The target was ThiS, a small bacterial sulfur-carrier protein of thiamine biosynthesis.

Target sequence: MEIMVNGQPQSMAAGSTVADIAEARELVGKGGVAIAVNGAVVRQADWPRKRLEEGDKVVILTAVQGG

Starting binder, a helical minibinder of 91 residues: NHLMKDIKEVLVKVEKFSNPDVMAVMAVMAEKLSKSDPKAARELKRVAENGGKKEKVKLIKKVLYSTLETNPKIMKELMPFLKRAVKELKQ

This is the structural model for those sequences.
């Protein structure tokens, strides 16, 4: 399965969720992270339940905090 | 014009959001504009990650009104996603 993350193609196993992307990028448990899939906000509590599909467009924004 | 009224309503709500929730609105905007206005999408991402809340809200306003002025068809397509995002972030 191929998705777009921040404009770049990324391969994911079929049945992957937003939580899987977050884990691979070490974002689980971090504050200041916003994720949208196909123009819909996915709140952090919903990351494990949001399944990804072929061609999904994912935007991940991470706030720069502290120096 | 109904889009102008809708933009104003969205902005009133966004101004009251926490900084992370404003970022979430910017993520939606960046995704939906990535093909039609890639420069705006890149600026939204940069300011969402590096700017304070006031700067983020200013950029959201600039992009929404500019999109309405230059490409109202795209603004019509974007508005339902903004309304959904605002509703979900409110709760």
């Amino acid at each position: 399965m191929e998705i777009m993350v921040n404009g770049q193609p990324q391969s994911m196993a079929a049945g992957s969720t937003v939580a899987d992307i977050a884990e691979a990028r070490e974002l689980v448990g971090k504050g200041g992270v916003a994720i949208a899939v196909n123009g819909a906000v996915v709140r952090q509590a919903d990351w494990p339940r949001k399944r990804l599909e072929e061609g999904d467009k994912v935007v991940i924004l991470t706030a720069v905090q502290g120096g | 014009n109904h889009l102008m009224k809708d933009i104003k309503e969205v902005l009133v709500k966004v101004e009251k959001f926490s900084n992370p929730d404003v970022m979430a609105v910017m993520a939606v905007m960046a995704e939906k504009l990535s093909k039609s206005d890639p420069k705006a999408a890149r600026e939204l991402k940069r300011v969402a990650e590096n700017g304070g809340k006031k700067e983020k809200v200013k950029l959201i306003k600039k992009v929404l009104y500019s999109t309405l002025e230059t490409n109202p068809k795209i603004m019509k397509e974007l508005m339902p996603f903004l309304k959904r995002a605002v509703k979900e972030l409110k709760q």

The site spanned a strand surface bearing the target's Val59, Leu61 and Thr62, and loops holding Asn38, Gly39, Val41, Lys57 and Val64. The binder met it mainly through helices 2 and 3. All structures and binding outcomes here were predicted by a computer model, not measured. Each trial was built on, and compared with, the best design so far, called the template.

## Trial 1

With M23Y/E31D/K35R, predicted binding was greatly reduced. In the template's helix 2, Met23 lay against the target's Gly32 and Leu61 to Ala63, Glu31 hydrogen-bonded to the backbone of target Gly39, and Lys35 sat near the like-charged target Lys57. The variant could not be placed reliably, and no single edit could be blamed.

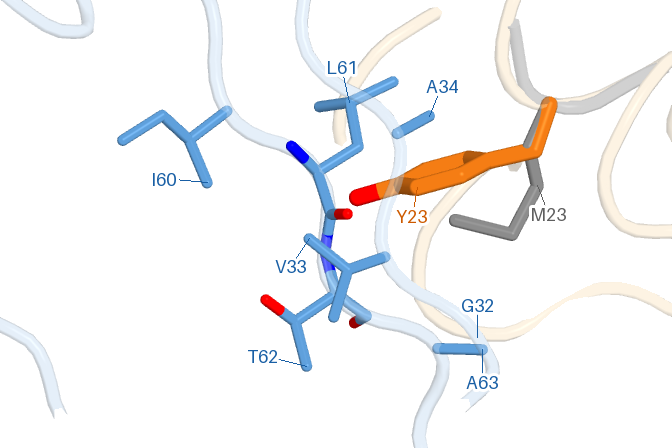
M23Y overlaid on the template's pose near target Gly32, Leu61 and Ala63, with the old side chain gray, the new one orange and target residues blue. Each close-up shows one of several predicted models, with close polar atoms joined by dashes; the text follows the consensus of the predictions, so the two can differ.

## Trial 2

M23F/A24Y/N50I came out far behind in the prediction. Next to Met23, the binder's Ala24 had rested on target Val41, while Asn50 in helix 3 had grazed target Val64. The model found no dependable arrangement for the variant, perhaps because adjacent aromatic rings crowded helix 2 off the surface.

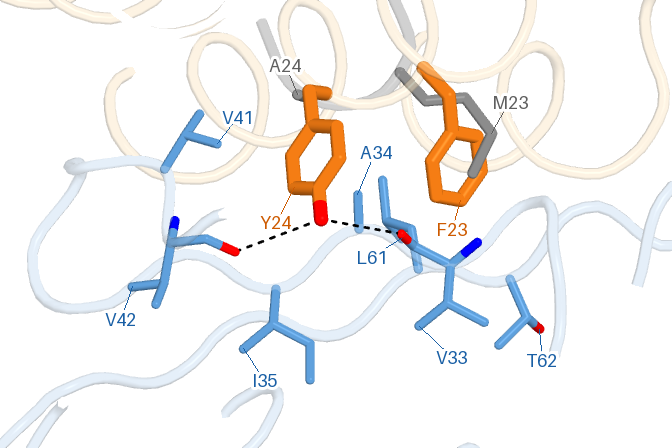
M23F and A24Y beside target Ala34, Val41 and Leu61.

## Trial 3

The M23H/E49M/E88D variant was much less likely to bind, by the model. The binder's Glu49, in helix 3, had hydrogen-bonded to the backbones of target Thr62 and Val64, and Glu88, in helix 5, had skimmed target Val41 and Arg43. The new complex was too uncertain to interpret, though a polar histidine might have suited Met23's largely nonpolar surroundings poorly.

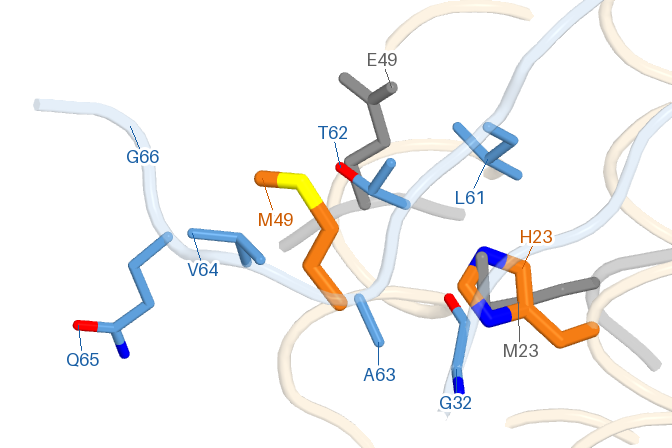
M23H and E49M near target Gly32, Leu61, Thr62 and Val64.

## Trial 4

Predicted affinity decreased sharply with V28Y/E31Q/E88I. Binder Val28 and Glu31 had both met the target loop at Gly39, with Glu88 at the periphery. No trustworthy binding geometry remained. Tyrosine may have been too large for the space valine filled, but that edit was not tested alone.

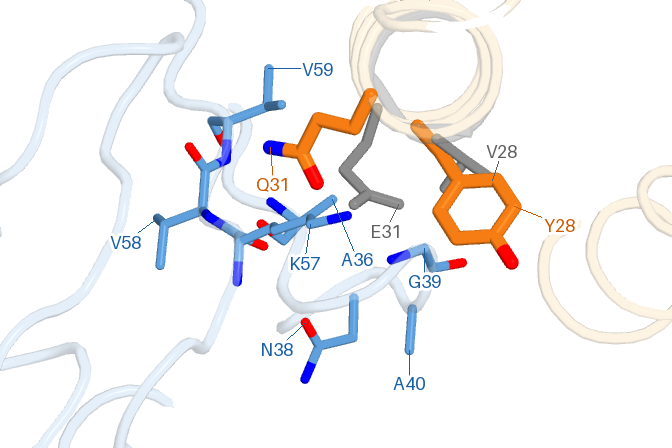
E31Q and V28Y overlaid on the template's pose, with target Asn38, Gly39, Lys57 and Val59.

## Trial 5

With A30I, predicted binding was greatly improved. The binder's Ala30, in helix 2, had made no lasting contact, whereas isoleucine reached target Val59 and Leu61. The larger hydrophobic side chain probably filled a gap over these nonpolar strand residues. A30I was carried into the template.

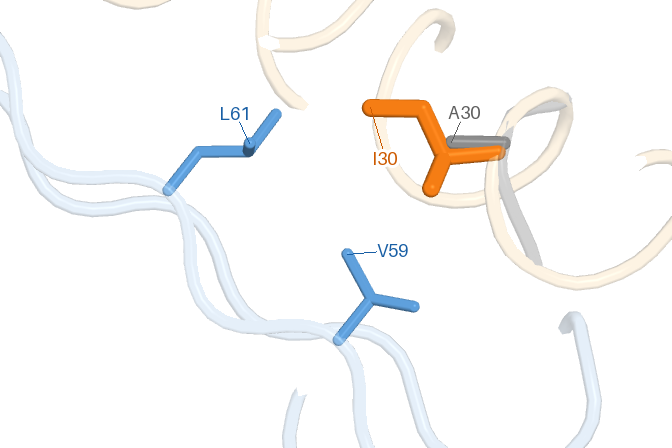
A30I with target Val59 and Leu61.

## Trial 6

The A27L variant was expected to be a much weaker binder. The binder's Ala27, a helical turn from Ile30, already sat against target Val59 and Leu61, and with leucine the model could no longer settle on a complex. This position apparently had little room for more than a methyl group.

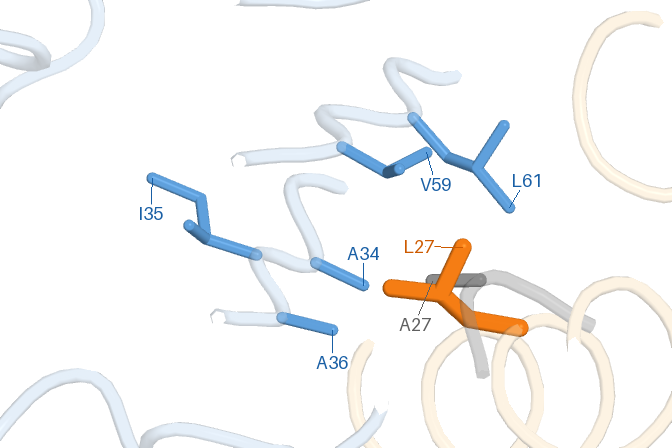
A27L among target Ala34, Ala36, Val59 and Leu61.

## Trial 7

F81I decreased predicted affinity. The binder's Phe81, in helix 5, had covered target Gly39, which isoleucine only brushed. Glycine leaves its backbone exposed, and a side chain branched close to its own backbone may fit that surface less well than a flat ring.

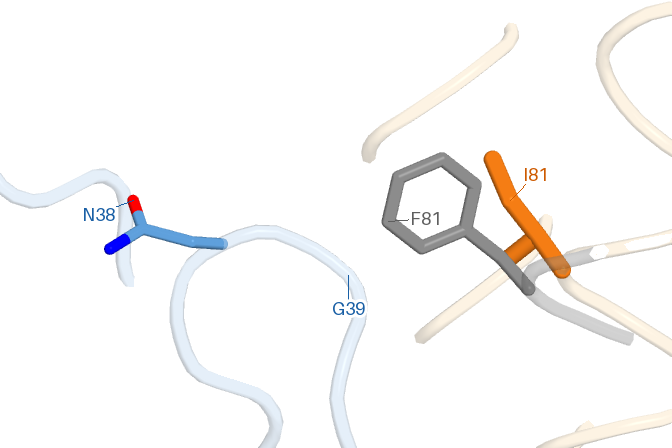
F81I beside target Asn38 and Gly39.

## Trial 8

E31Y increased predicted affinity. The binder's Glu31 had touched target Asn38, Lys57 and Val59 and hydrogen-bonded to the Gly39 backbone. Tyrosine lay across target Asn38, Gly39 and Lys57 instead, and binder Val28 lost its contact with Gly39. Covering the loop with a broad ring seemingly outweighed the lost hydrogen bond. E31Y joined A30I in the template.

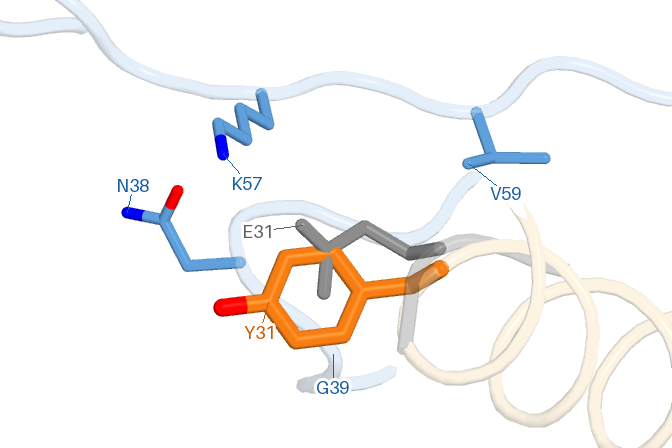
E31Y with target Asn38, Gly39, Lys57 and Val59.

## Trial 9

M26L/K35D/L89A made the design far less likely to bind, by the model. Binder position 26 stayed in marginal contact with target Leu61, and Asp35 replaced a like-charge pairing with a salt bridge to target Lys57. However, shortening Leu89 in helix 5 removed its contact with target Val41. Binder Met23 also slipped from target Gly32 and Thr62, and Ala27 from target Val59. The salt bridge apparently could not repay the lost packing.

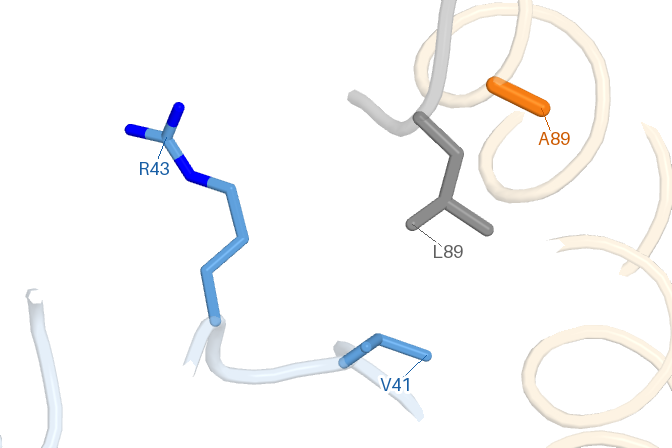
L89A near target Val41 and Arg43.

## Trial 10

R84W came out behind in the prediction. The binder's Arg84, in helix 5, had grazed target Ala40, while tryptophan found no stable partner. Binder Lys35 no longer sat near target Lys57, but Leu89 lost target Val41, suggesting that the bulky ring disturbed the seating of helix 5.

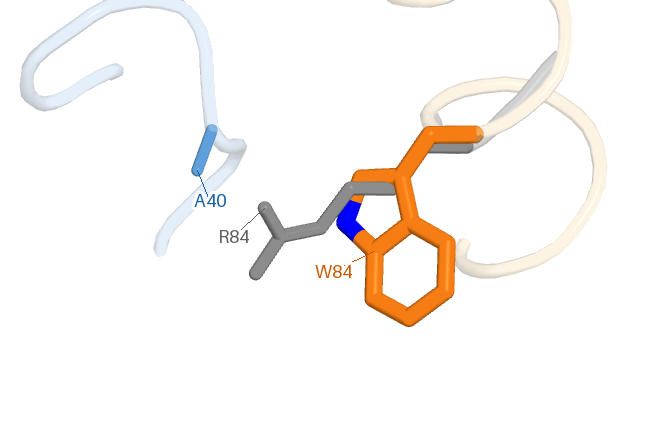
R84W near target Ala40.

## Trial 11

Predicted binding was reduced by I30V. Valine kept the binder's contact with target Val59 but fell short of Leu61. Binder Glu49 also lost target Leu61 and its hydrogen bond to Thr62, and Leu89 lost target Val41. Isoleucine's extra carbon seemed to matter for spanning the strand patch.

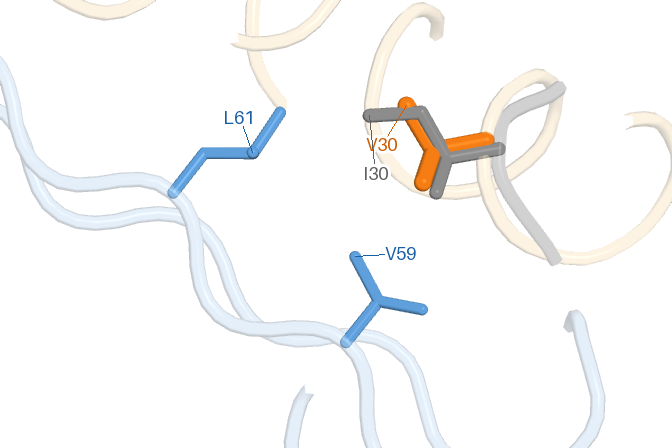
I30V with target Val59 and Leu61.

## Trial 12

L89R was expected to give a weaker binder. The template's Leu89 had leaned on target Val41, whereas arginine made no persistent contact. A charged, flexible side chain was probably a poor partner for that valine.

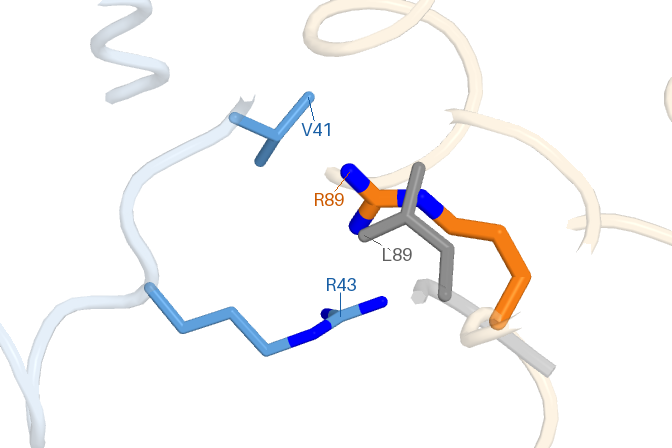
L89R near target Val41 and Arg43.

## Trial 13

With D21V, predicted affinity decreased steeply. Neither residue at binder position 21 held a steady target contact, so direct interactions did not explain the result. Elsewhere, binder Met23 lost target Gly32 and Lys45 gained target Asn6. Aspartate often stabilizes a helix's first turn, so valine may have unsettled the start of helix 2.

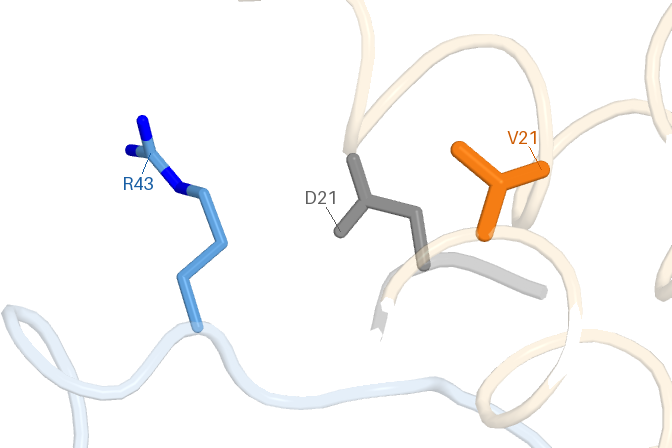
D21V with target Arg43.

## Trial 14

E49H left predicted binding essentially unchanged. Like glutamate, the binder's histidine hydrogen-bonded to the target's Thr62 backbone and kept the backbone-to-backbone bond with Val64. It traded packing on target Leu61 for Val64 and added a hydrogen bond to Thr62. The shared backbone interactions may have mattered more than side-chain identity. The template kept Glu49.

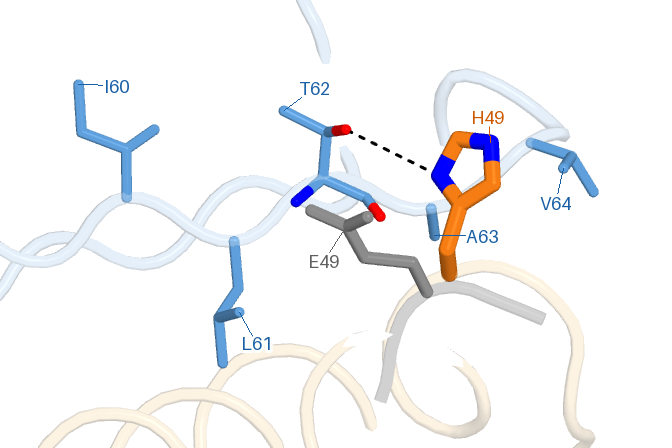
E49H along target Leu61, Thr62 and Val64.

## Trial 15

By the model, M23L/K35D/F81M was less likely to bind. Binder Leu23 kept target Gly32 and Leu61 but exchanged Thr62 and Ala63 for Val33 and Ala34. Binder Asp35 scarcely reached target Lys57, and Met81 still covered target Gly39. The binder's Glu49 lost its hold on target Leu61 and Thr62, so loosening along that strand was a plausible cause, though no edit was isolated.

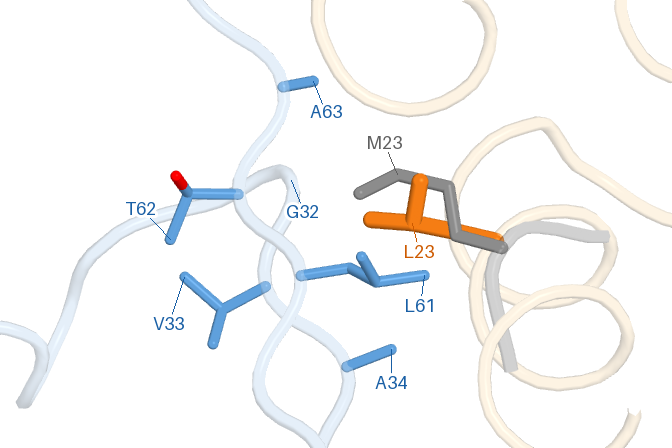
M23L among target Gly32 to Ala34 and Leu61 to Ala63.

## Trial 16

N50Y/F81L/K90M came out ahead in the prediction. Binder Tyr50 settled against target Val64, which asparagine had only skimmed. Leu81 touched target Gly39 more lightly than phenylalanine had, and position 90 remained without steady contact. Binder Val28 regained target Gly39, while Glu49 lost target Leu61 and Leu89 lost target Val41. The tyrosine's packing may have offset these losses, but the credit belonged to the set, and all three edits were kept.

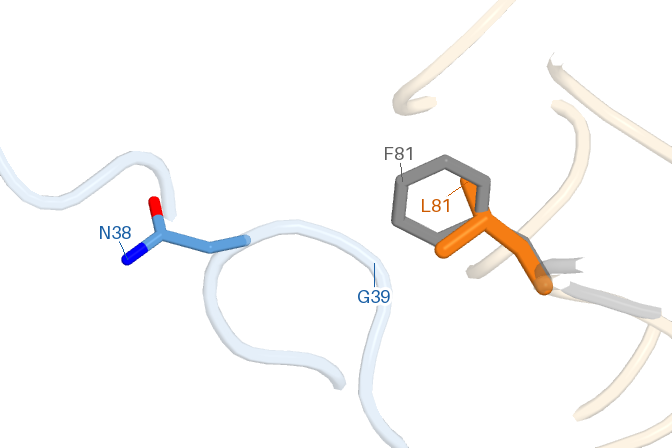
F81L beside target Asn38 and Gly39.

## The best design

The last template, carrying A30I/E31Y/N50Y/F81L/K90M, ranked highest. Its interface was modelled with confidence, and it was expected to be a much stronger binder than the start.

Final sequence: NHLMKDIKEVLVKVEKFSNPDVMAVMAVMIYKLSKSDPKAARELKRVAEYGGKKEKVKLIKKVLYSTLETNPKIMKELMPLLKRAVKELMQ

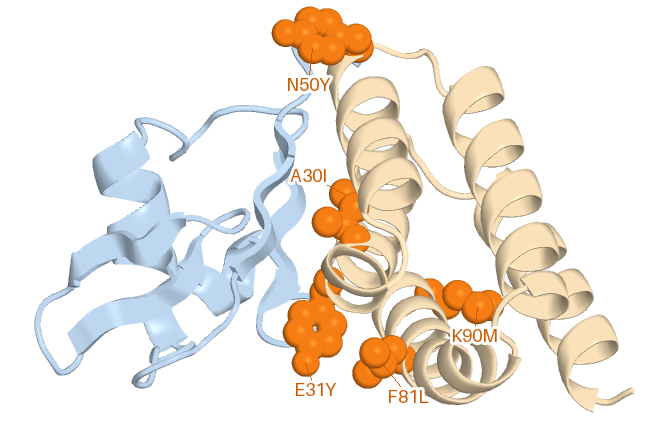
The final complex, with the target pale blue, the binder pale orange and side chains that differ from the start as orange spheres.

## What this target wants

The predictions favored close nonpolar packing over the target's Val59 and Leu61, with a small alanine at binder position 27 and an isoleucine at 30. They also favored tyrosine at binder position 31, across the target's Asn38 and Gly39. Binder Met23 bridged target Gly32 and Leu61 to Ala63; every replacement fell behind, though always alongside other edits.

In helix 3, either glutamate or histidine at position 49 maintained the bonds to the target's Thr62 and Val64 backbones, and tyrosine at 50 belonged to a favored combination. In helix 5, single edits favored phenylalanine over isoleucine at 81 and leucine over arginine at 89, although the best design packed firmly at neither position.

The predictions argued against added bulk at binder position 27, and possibly 24 and 28, against tryptophan at 84 or valine at 21, and against giving up nonpolar packing for a salt bridge at the edge of the site.